# Side-chain changes in a nanobody designed against ribonuclease HII

A protein surface that mixes hydrocarbon with charge poses a double problem. A binder must cover the nonpolar patches closely enough to displace water, while leaving the neighboring polar groups either solvated or paired. The site considered here, on ribonuclease HII from Fokinia, was of this kind, with helices and adjoining strands presenting valine, isoleucine, methionine and tyrosine among acidic and basic side chains. The binder was a nanobody of 117 residues. All structures and outcomes described here came from computation, and none from measured affinities.

Target sequence, possibly a single domain of the protein: MILPNNEIERQYKTRTVIGADECGVGSLVGPVVSAAVVYDERLLSLSINDSKKLSAKKREVIYEALMNLEVEYAVGAASIDEIEKLNILNAAKLSMQRAIKMLQSPNCVTLIDGNRTIEVLDATVIPIVKGDTKSVTIAAASIIAKVTRDTIIQHMSSRYSGYKLEQNMGYATKYHIDALRRNGSTQYHRKCMLKKVLCYT

Starting nanobody: QVQLVESGGGLVQAGGSLRLSCAASGIKRWGLFMAWYRQDPGKQRALVARIIFEIFIDYDDSVKGRFTISRDNAKNTVHLQMNSLKPEDTAVYYCNAVRGRSGGNYWGQGTQVTVSS

A model of the two together, with the target as the first chain:
């Protein structure tokens, strides 16, 4: 079993290394949320895996451990309205920029998950393909983004029953699509993303 | 250890305003999911307002448009601006901070708000 490690981070040993990731691009509900984390060698002790490979309970345990270590991090988001105005891809970029800007300094190198860079003023940003499986810092960011977004969706679910948002986290499961057809969308739905999923089934 | 200290409560006439503040210590400001709850005599605490990382703000329907929650990450504080106060707003108000998905890990001691007619 191979866990994310610090091999990439070690290449920049005279600089502050930041890892960042986003959550919720494919969801029909709520904001897209990004997190940025400052590399800290203590991250290696937490056995952090890709957030998608962890149970919700294990993600919560790692999240609490990150908070107890007091790792330096930031969270950024793009609202439903911003997703509607910009589209999901540009909203995801905006959420990432917001998270990174809170932590960046002239001596920083920022590793982001994915194959495309983003522009952040006065920052060095390096895309790492499948970075959340390679970089412990990106993996930590993926946990923080996921736990934060899931918490927001759970609060939204308390206002609108019948969609099982607390289970699907806004993603287009069969039950969620069926509920949309029966009950329509809510104020928390990303209306710009509903046309495609409702037309094909 | 995490400590939450509320302030800003008191006695005010109907139609008046109060600003509640909650200072958190023992927690990094970036890790808090913060809320205000109220407790009426003989009842369980009820949510008034919640703020998650400045990203998501949720209000009880009875206070929408009158109350505003905000936070100051530099000072690790959360505020509740209470305008157009009514006698039914009289309660003990509690600051709450939560980590992760659990529904309330840390509570303040409460601050009394009394709205006279």
């Amino acid at each position: 079993m191979i866990l994310p490690n610090n091999e990439i981070e070690r290449q920049y040993k005279t600089r502050t290394v930041i890892g960042a990731d986003e959550c919720g691009v494919g969801s029909l509900v709520g904001p897209v949320v990004s997190a940025a984390v400052v590399y800290d060698e203590r991250l290696l002790s937490l056995s952090i895996n890709d957030s998608k490979k962890l149970s919700a309970k294990k993600r919560e345990v790692i999240y609490e451990a990150l908070m107890n270590l007091e790792v330096e991090y930031a969270v950024g988001a793009a609202s439903i309205d911003e997703i509607e105005k910009l589209n999901i891809l540009n909203a995801a970029k905006l959420s990432m920029q917001r998270a990174i800007k809170m932590l960046q300094s002239p001596n920083c190198v920022t590793l982001i998950d994915g194959n495309r860079t983003i522009e952040v003023l006065d920052a060095t940003v390096i895309p790492i393909v499948k970075g959340d499986t390679k970089s412990v810092t990106i993996a930590a960011a993926s946990i923080i983004a996921k736990v934060t977004r899931d918490t927001i969706i759970q609060h939204m679910s308390s206002r609108y029953s019948g969609y099982k948002l607390e289970q699907n986290m806004g993603y287009a499961t069969k039950y969620h699509i069926d509920a949309l057809r029966r009950n329509g969308s809510t104020q928390y739905h990303r209306k710009c993303m509903l046309k495609k999923v409702l037309c094909y089934t | 250890q995490v400590q939450l200290v509320e302030s800003g409560g008191g006695l005010v006439q109907a139609g008046g305003s109060l600003r509640l503040s909650c200072a958190a210590s023992g927690i990094k400001r970036w890790g808090l999911f913060m809320a205000w709850y109220r407790q009426d005599p003989g009842k369980q605490r009820a949510l008034v307002a919640r703020i998650i990382f400045e990203i998501f703000i949720d209000y009880d329907d009875s206070v929408k448009g009158r109350f505003t929650i905000s936070r100051d990450n530099a000072k690790n504080t959360v505020h509740l601006q209470m305008n157009s106060l009514k006698p039914e707003d009289t309660a003990v108000y509690y600051c709450n901070a939560v980590r992760g998905r659990s529904g309330g890990n840390y509570w303040g001691q409460g601050t009394q708000v009394t709205v006279s007619s």

Residues are numbered sequentially along each chain, without an antibody numbering scheme. In the starting model, the binder's CDR2 loop laid hydrophobic side chains across the strands and an adjacent helix, while CDR3 reached toward the helix carrying target E60 and M67. Each round altered the working design, the best found up to that point, and was compared with it. Only improvements were carried forward.

1. R50Q replaced a CDR2 arginine that lay against target H155 and hydrogen-bonded to it. Predicted binding was unchanged. Glutamine made both kinds of contact with the histidine, suggesting that a neutral amide could serve as well here as a positive charge.

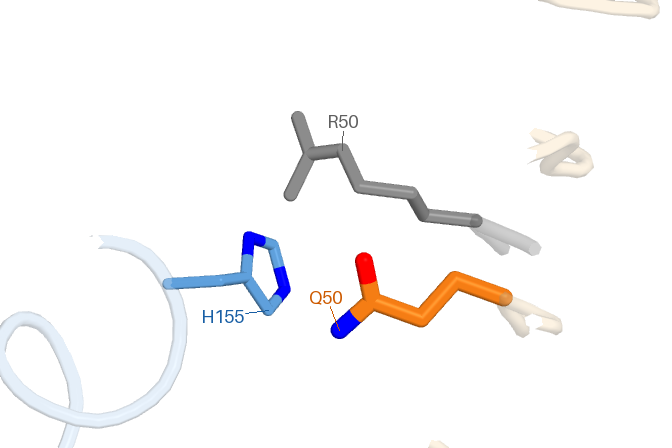
R50Q is shown beside target H155, with the old side chain in gray, the new one in orange and target residues in blue. In every panel, a dashed line is a polar contact in that particular model; the text goes by what most predictions agree on, which may be fewer bonds.

2. R99L changed a CDR3 arginine that rested on target M67 and formed a hydrogen bond with target N68. The modelled interaction got weaker. Leucine found no lasting contact with the target. Arginine offers a long hydrocarbon stem ending in hydrogen-bond donors, and a short, branched side chain probably lacked both the reach and the polarity for this position.

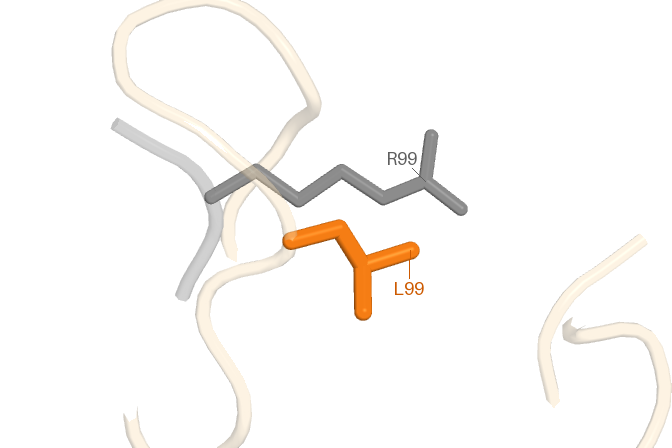
R99L is shown with the old binder laid onto the new pose and no target residue near enough to draw.

3. F53L removed a CDR2 aromatic ring that contacted target Y73, V75 and T148. The change was computed to be neutral. Leucine retained V75 and T148 but lost Y73, so a smaller hydrophobic group appeared sufficient for this patch.

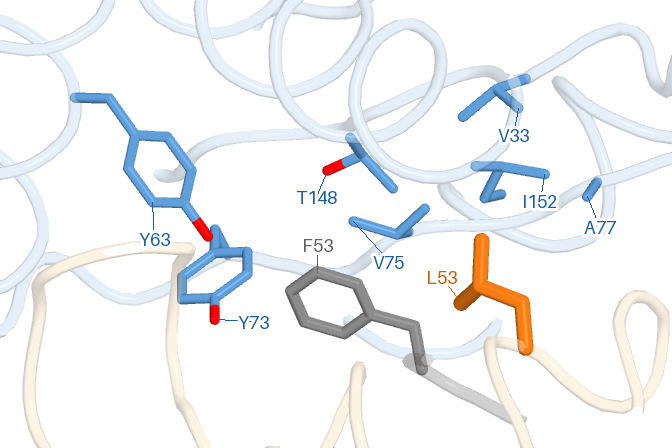
F53L is shown among target V33, Y63, Y73, V75, A77, T148 and I152.

4. F56L made the same substitution farther along CDR2, where the ring covered target I152, H155 and M156. Predicted binding was reduced. Leucine kept M156 and touched target Y188, but left I152 and H155, while binder F53 and I55 also lost contacts. A broad, flat side chain was probably needed to span this stretch of helix.

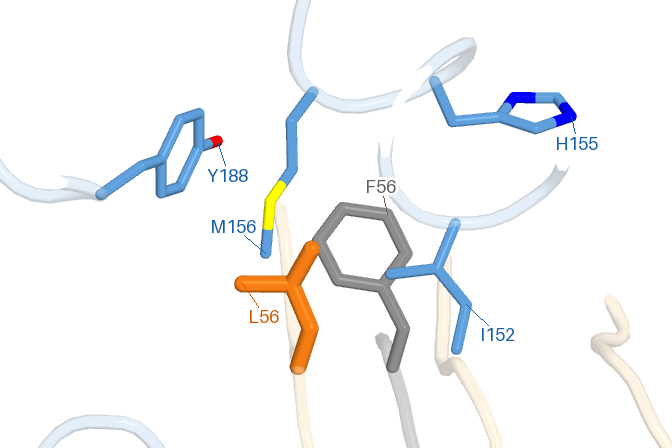
F56L is shown with target I152, H155, M156 and Y188.

5. K28N+W30N altered CDR1, where the lysine only grazed target E70 and the tryptophan only grazed target Y73. The modelled interaction held about level. N28 lay loosely near target E70, V71 and Y73, and N30 near Y73. Glancing contacts had been traded for others like them, which may explain why the pair mattered so little.

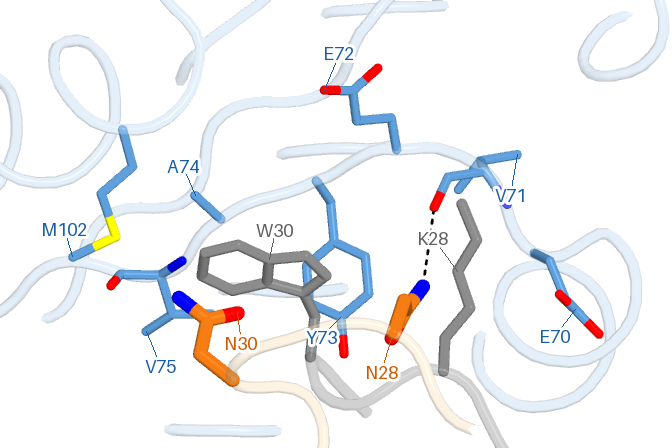
K28N+W30N is shown near target E70, V71, E72, Y73, A74, V75 and M102.

6. W30R changed that tryptophan alone, again starting from its faint contact with target Y73. Predicted binding stayed about the same. Arginine settled against the tyrosine, and the backbone of binder G31 gained a hydrogen bond to target Y63. However, binder I52 lost target H155 and binder I55 exchanged target P31 for V33, so gains and losses may have cancelled.

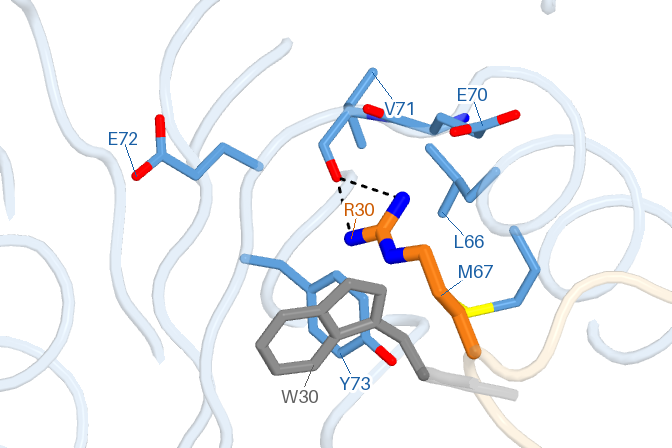
W30R is shown with target L66, M67, E70, V71, E72 and Y73, with the old binder laid onto the new pose.

7. K28E+F33Y reversed the charge of the lysine near target E70 and added a hydroxyl to the CDR1 ring that touched target T151. Together the changes were computed to be neutral. E28 placed a negative charge near E70, and Y33 lay against target H155. Binder R50 gained a hydrogen bond to target S158, and binder R99 a salt bridge to target E64. These may have offset some repulsion, but the separate effects could not be resolved.

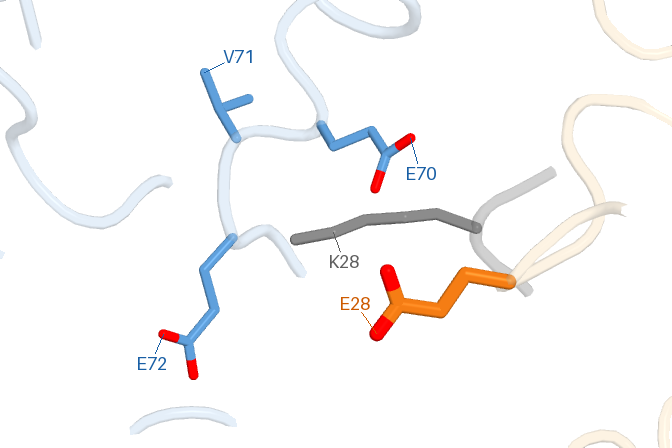
K28E is shown beside target E70, V71 and E72.

8. F56W enlarged the CDR2 ring lying over target I152, H155 and M156. The modelled interaction got stronger, and this variant became the working design. Tryptophan kept the same partners, while binder F33 gained target H155 and binder I55 gained target V33 and G76, although a few neighboring contacts were lost. Taken with the leucine result, this suggested that the helix favored a wide aromatic face that buried more of its surface.

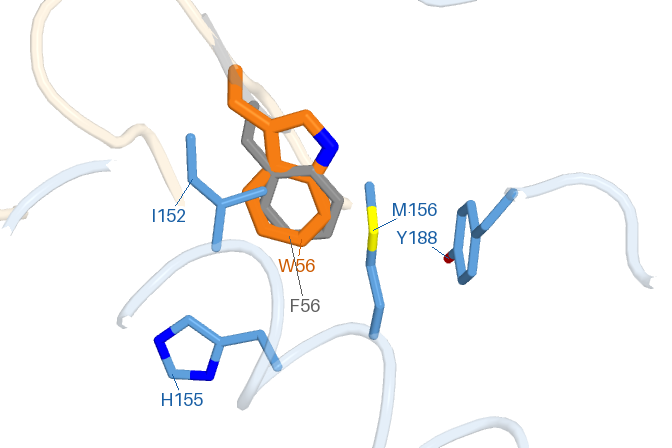
F56W is shown with target I152, H155, M156 and Y188.

9. R99M replaced the CDR3 arginine, which in the working design lay along target E64 and M67, with a salt bridge to E64 and a hydrogen bond to target N68. Predicted binding was greatly reduced. Methionine merely brushed target Y63, and binder F53 and I55 lost some of their hold on the strands. Since a long, flexible hydrophobic chain also failed to replace arginine, the charged, hydrogen-bonding tip was the likely requirement.

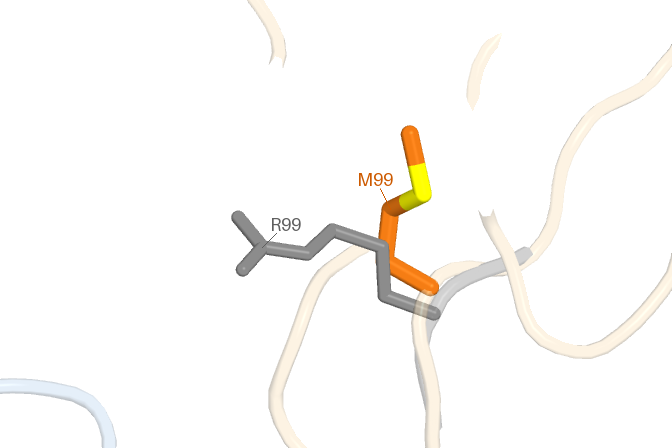
R99M is shown with the old binder laid onto the new pose and no target residue within drawing range.

10. R29F+W56Y changed a CDR1 arginine that lay against target Y73 and hydrogen-bonded to its backbone, along with the tryptophan over target I152, H155 and M156. The combination was computed to be unfavorable. F29 made no persistent target contact, whereas Y56 kept the tryptophan's partners with a smaller ring. The lost hydrogen bond, the reduced aromatic surface or both could have been responsible.

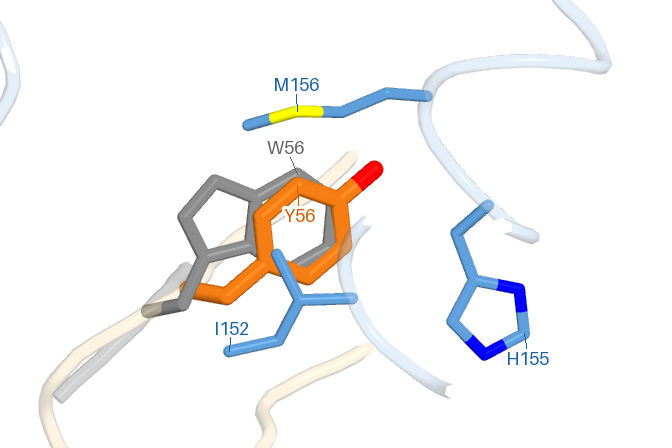
W56Y is shown with target I152, H155 and M156.

11. S102F put a large ring in place of a CDR3 serine that scarcely reached target E60. Predicted binding was improved, and the change joined F56W in the working design. Phenylalanine lay against target A56, K57 and E60, and its backbone hydrogen-bonded to E60. Lysine and glutamate have nonpolar stems beneath their charged ends, and the ring probably used these, together with the alanine, as a hydrophobic ledge.

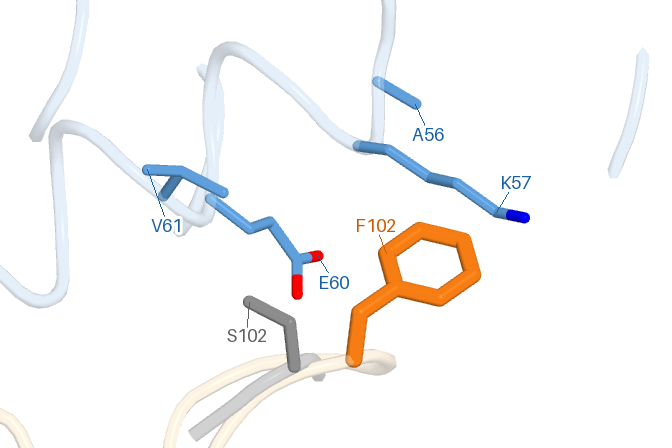
S102F is shown with target A56, K57, E60 and V61.

12. R29F+R50P replaced R29 in CDR1, which by then had no stable target contact, and R50 in CDR2, which still touched and hydrogen-bonded to target H155. The modelled interaction got much stronger, and both changes entered the working design. F29 remained clear of the target, while P50 touched H155 without a hydrogen bond. Binder F33 gained contacts with target Y63, V147 and T148, although binder Y59 and D61 lost their links to target R159. A compact, rigid proline may have let the binder settle with F33 between the helices, but neither change was tested alone, so the gain belonged to the pair.

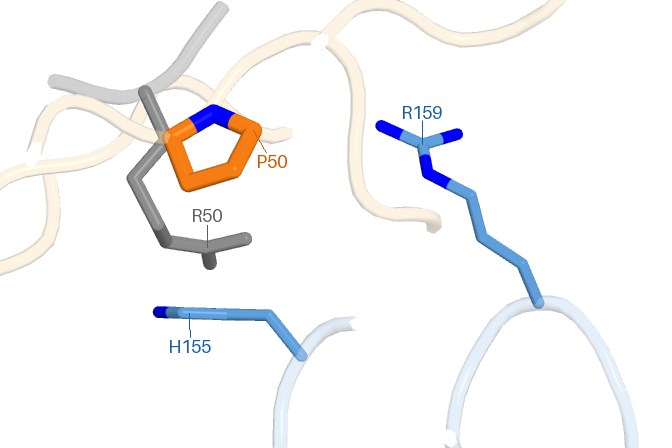
R50P is shown with target H155 and R159.

13. F33V shortened the CDR1 side chain that now contacted target Y63, V147, T148 and T151. The change was computed to be strongly unfavorable. Of those partners valine kept only T151, and it also touched target H155. It was probably too short to fill the space between the helices.

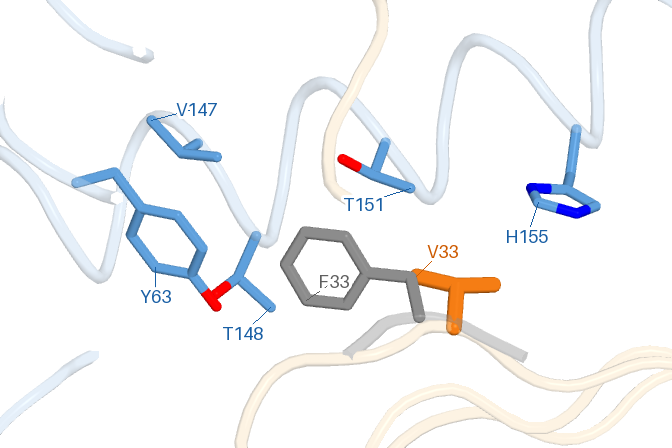
F33V is shown with target Y63, V147, T148, T151 and H155.

14. I52K introduced a charge at a CDR2 position that rested on target I152. Predicted binding fell sharply. Lysine contacted target T151 and I152 and hydrogen-bonded to H155, while the backbone of binder V48 lost its hydrogen bond to target R159. Despite its added contacts, lysine probably paid heavily for shedding water in a largely nonpolar region without forming a salt bridge.

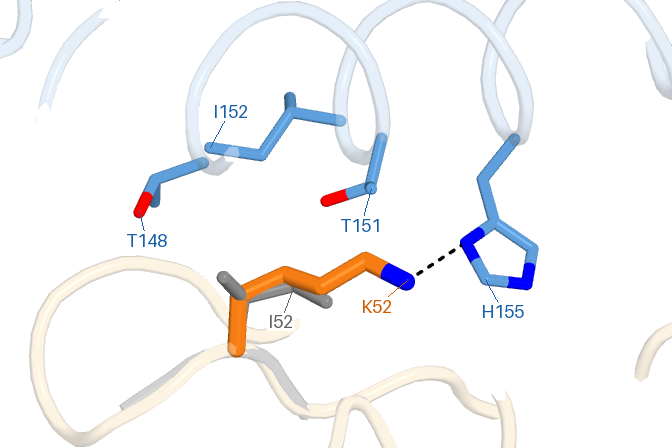
I52K is shown with target T148, T151, I152 and H155.

15. F33L put leucine in place of the ring that met target Y63, V147, T148 and T151. The modelled interaction got weaker. Like valine, leucine touched only target T151 and H155, although its predicted penalty was smaller. Its greater bulk may have helped, but neither aliphatic side chain reproduced the reach of phenylalanine.

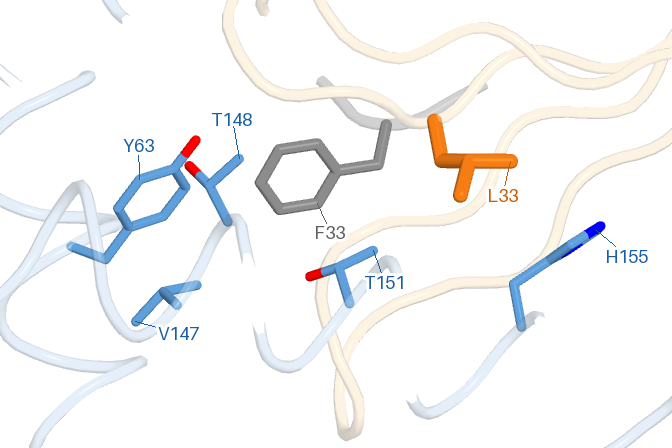
F33L is shown with target Y63, V147, T148, T151 and H155.

The best design overall was the one from round 12, carrying R29F+R50P+F56W+S102F. Its predicted binding was greatly improved over that of the starting nanobody, and its interface was modelled with confidence.

Final nanobody: QVQLVESGGGLVQAGGSLRLSCAASGIKFWGLFMAWYRQDPGKQRALVAPIIFEIWIDYDDSVKGRFTISRDNAKNTVHLQMNSLKPEDTAVYYCNAVRGRFGGNYWGQGTQVTVSS

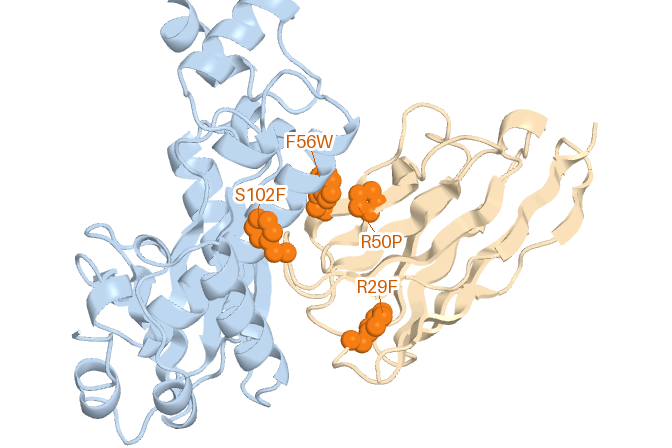
The whole final complex is shown with the target in pale blue, the binder in pale orange and the side chains that differ from the start as orange spheres.

For this target, the predictions favored aromatic side chains at key points of the interface: binder F33 between target Y63 and the V147, T148 and T151 patch, W56 across target I152, H155 and M156, and F102 on the ledge formed by target A56, K57 and E60. Between them, they favored nonpolar isoleucine over lysine at binder position 52, while position 53 accepted either phenylalanine or leucine. Binder I55, which was never varied, covered the neighboring strands. Position 50 did not need a charge, and proline there was favored in combination with F29.

At the polar rim, the predictions favored arginine at binder position 99, paired with target E64. The final model also joined binder D58 and D60 to target R159, and binder R101 to target D150, though these salt bridges were not tested directly. Binder positions 28 and 30 appeared tolerant in the early rounds. The changes to avoid, as computed, were smaller aliphatic side chains at positions 33 and 56, a lysine at position 52, and a purely hydrophobic residue at position 99.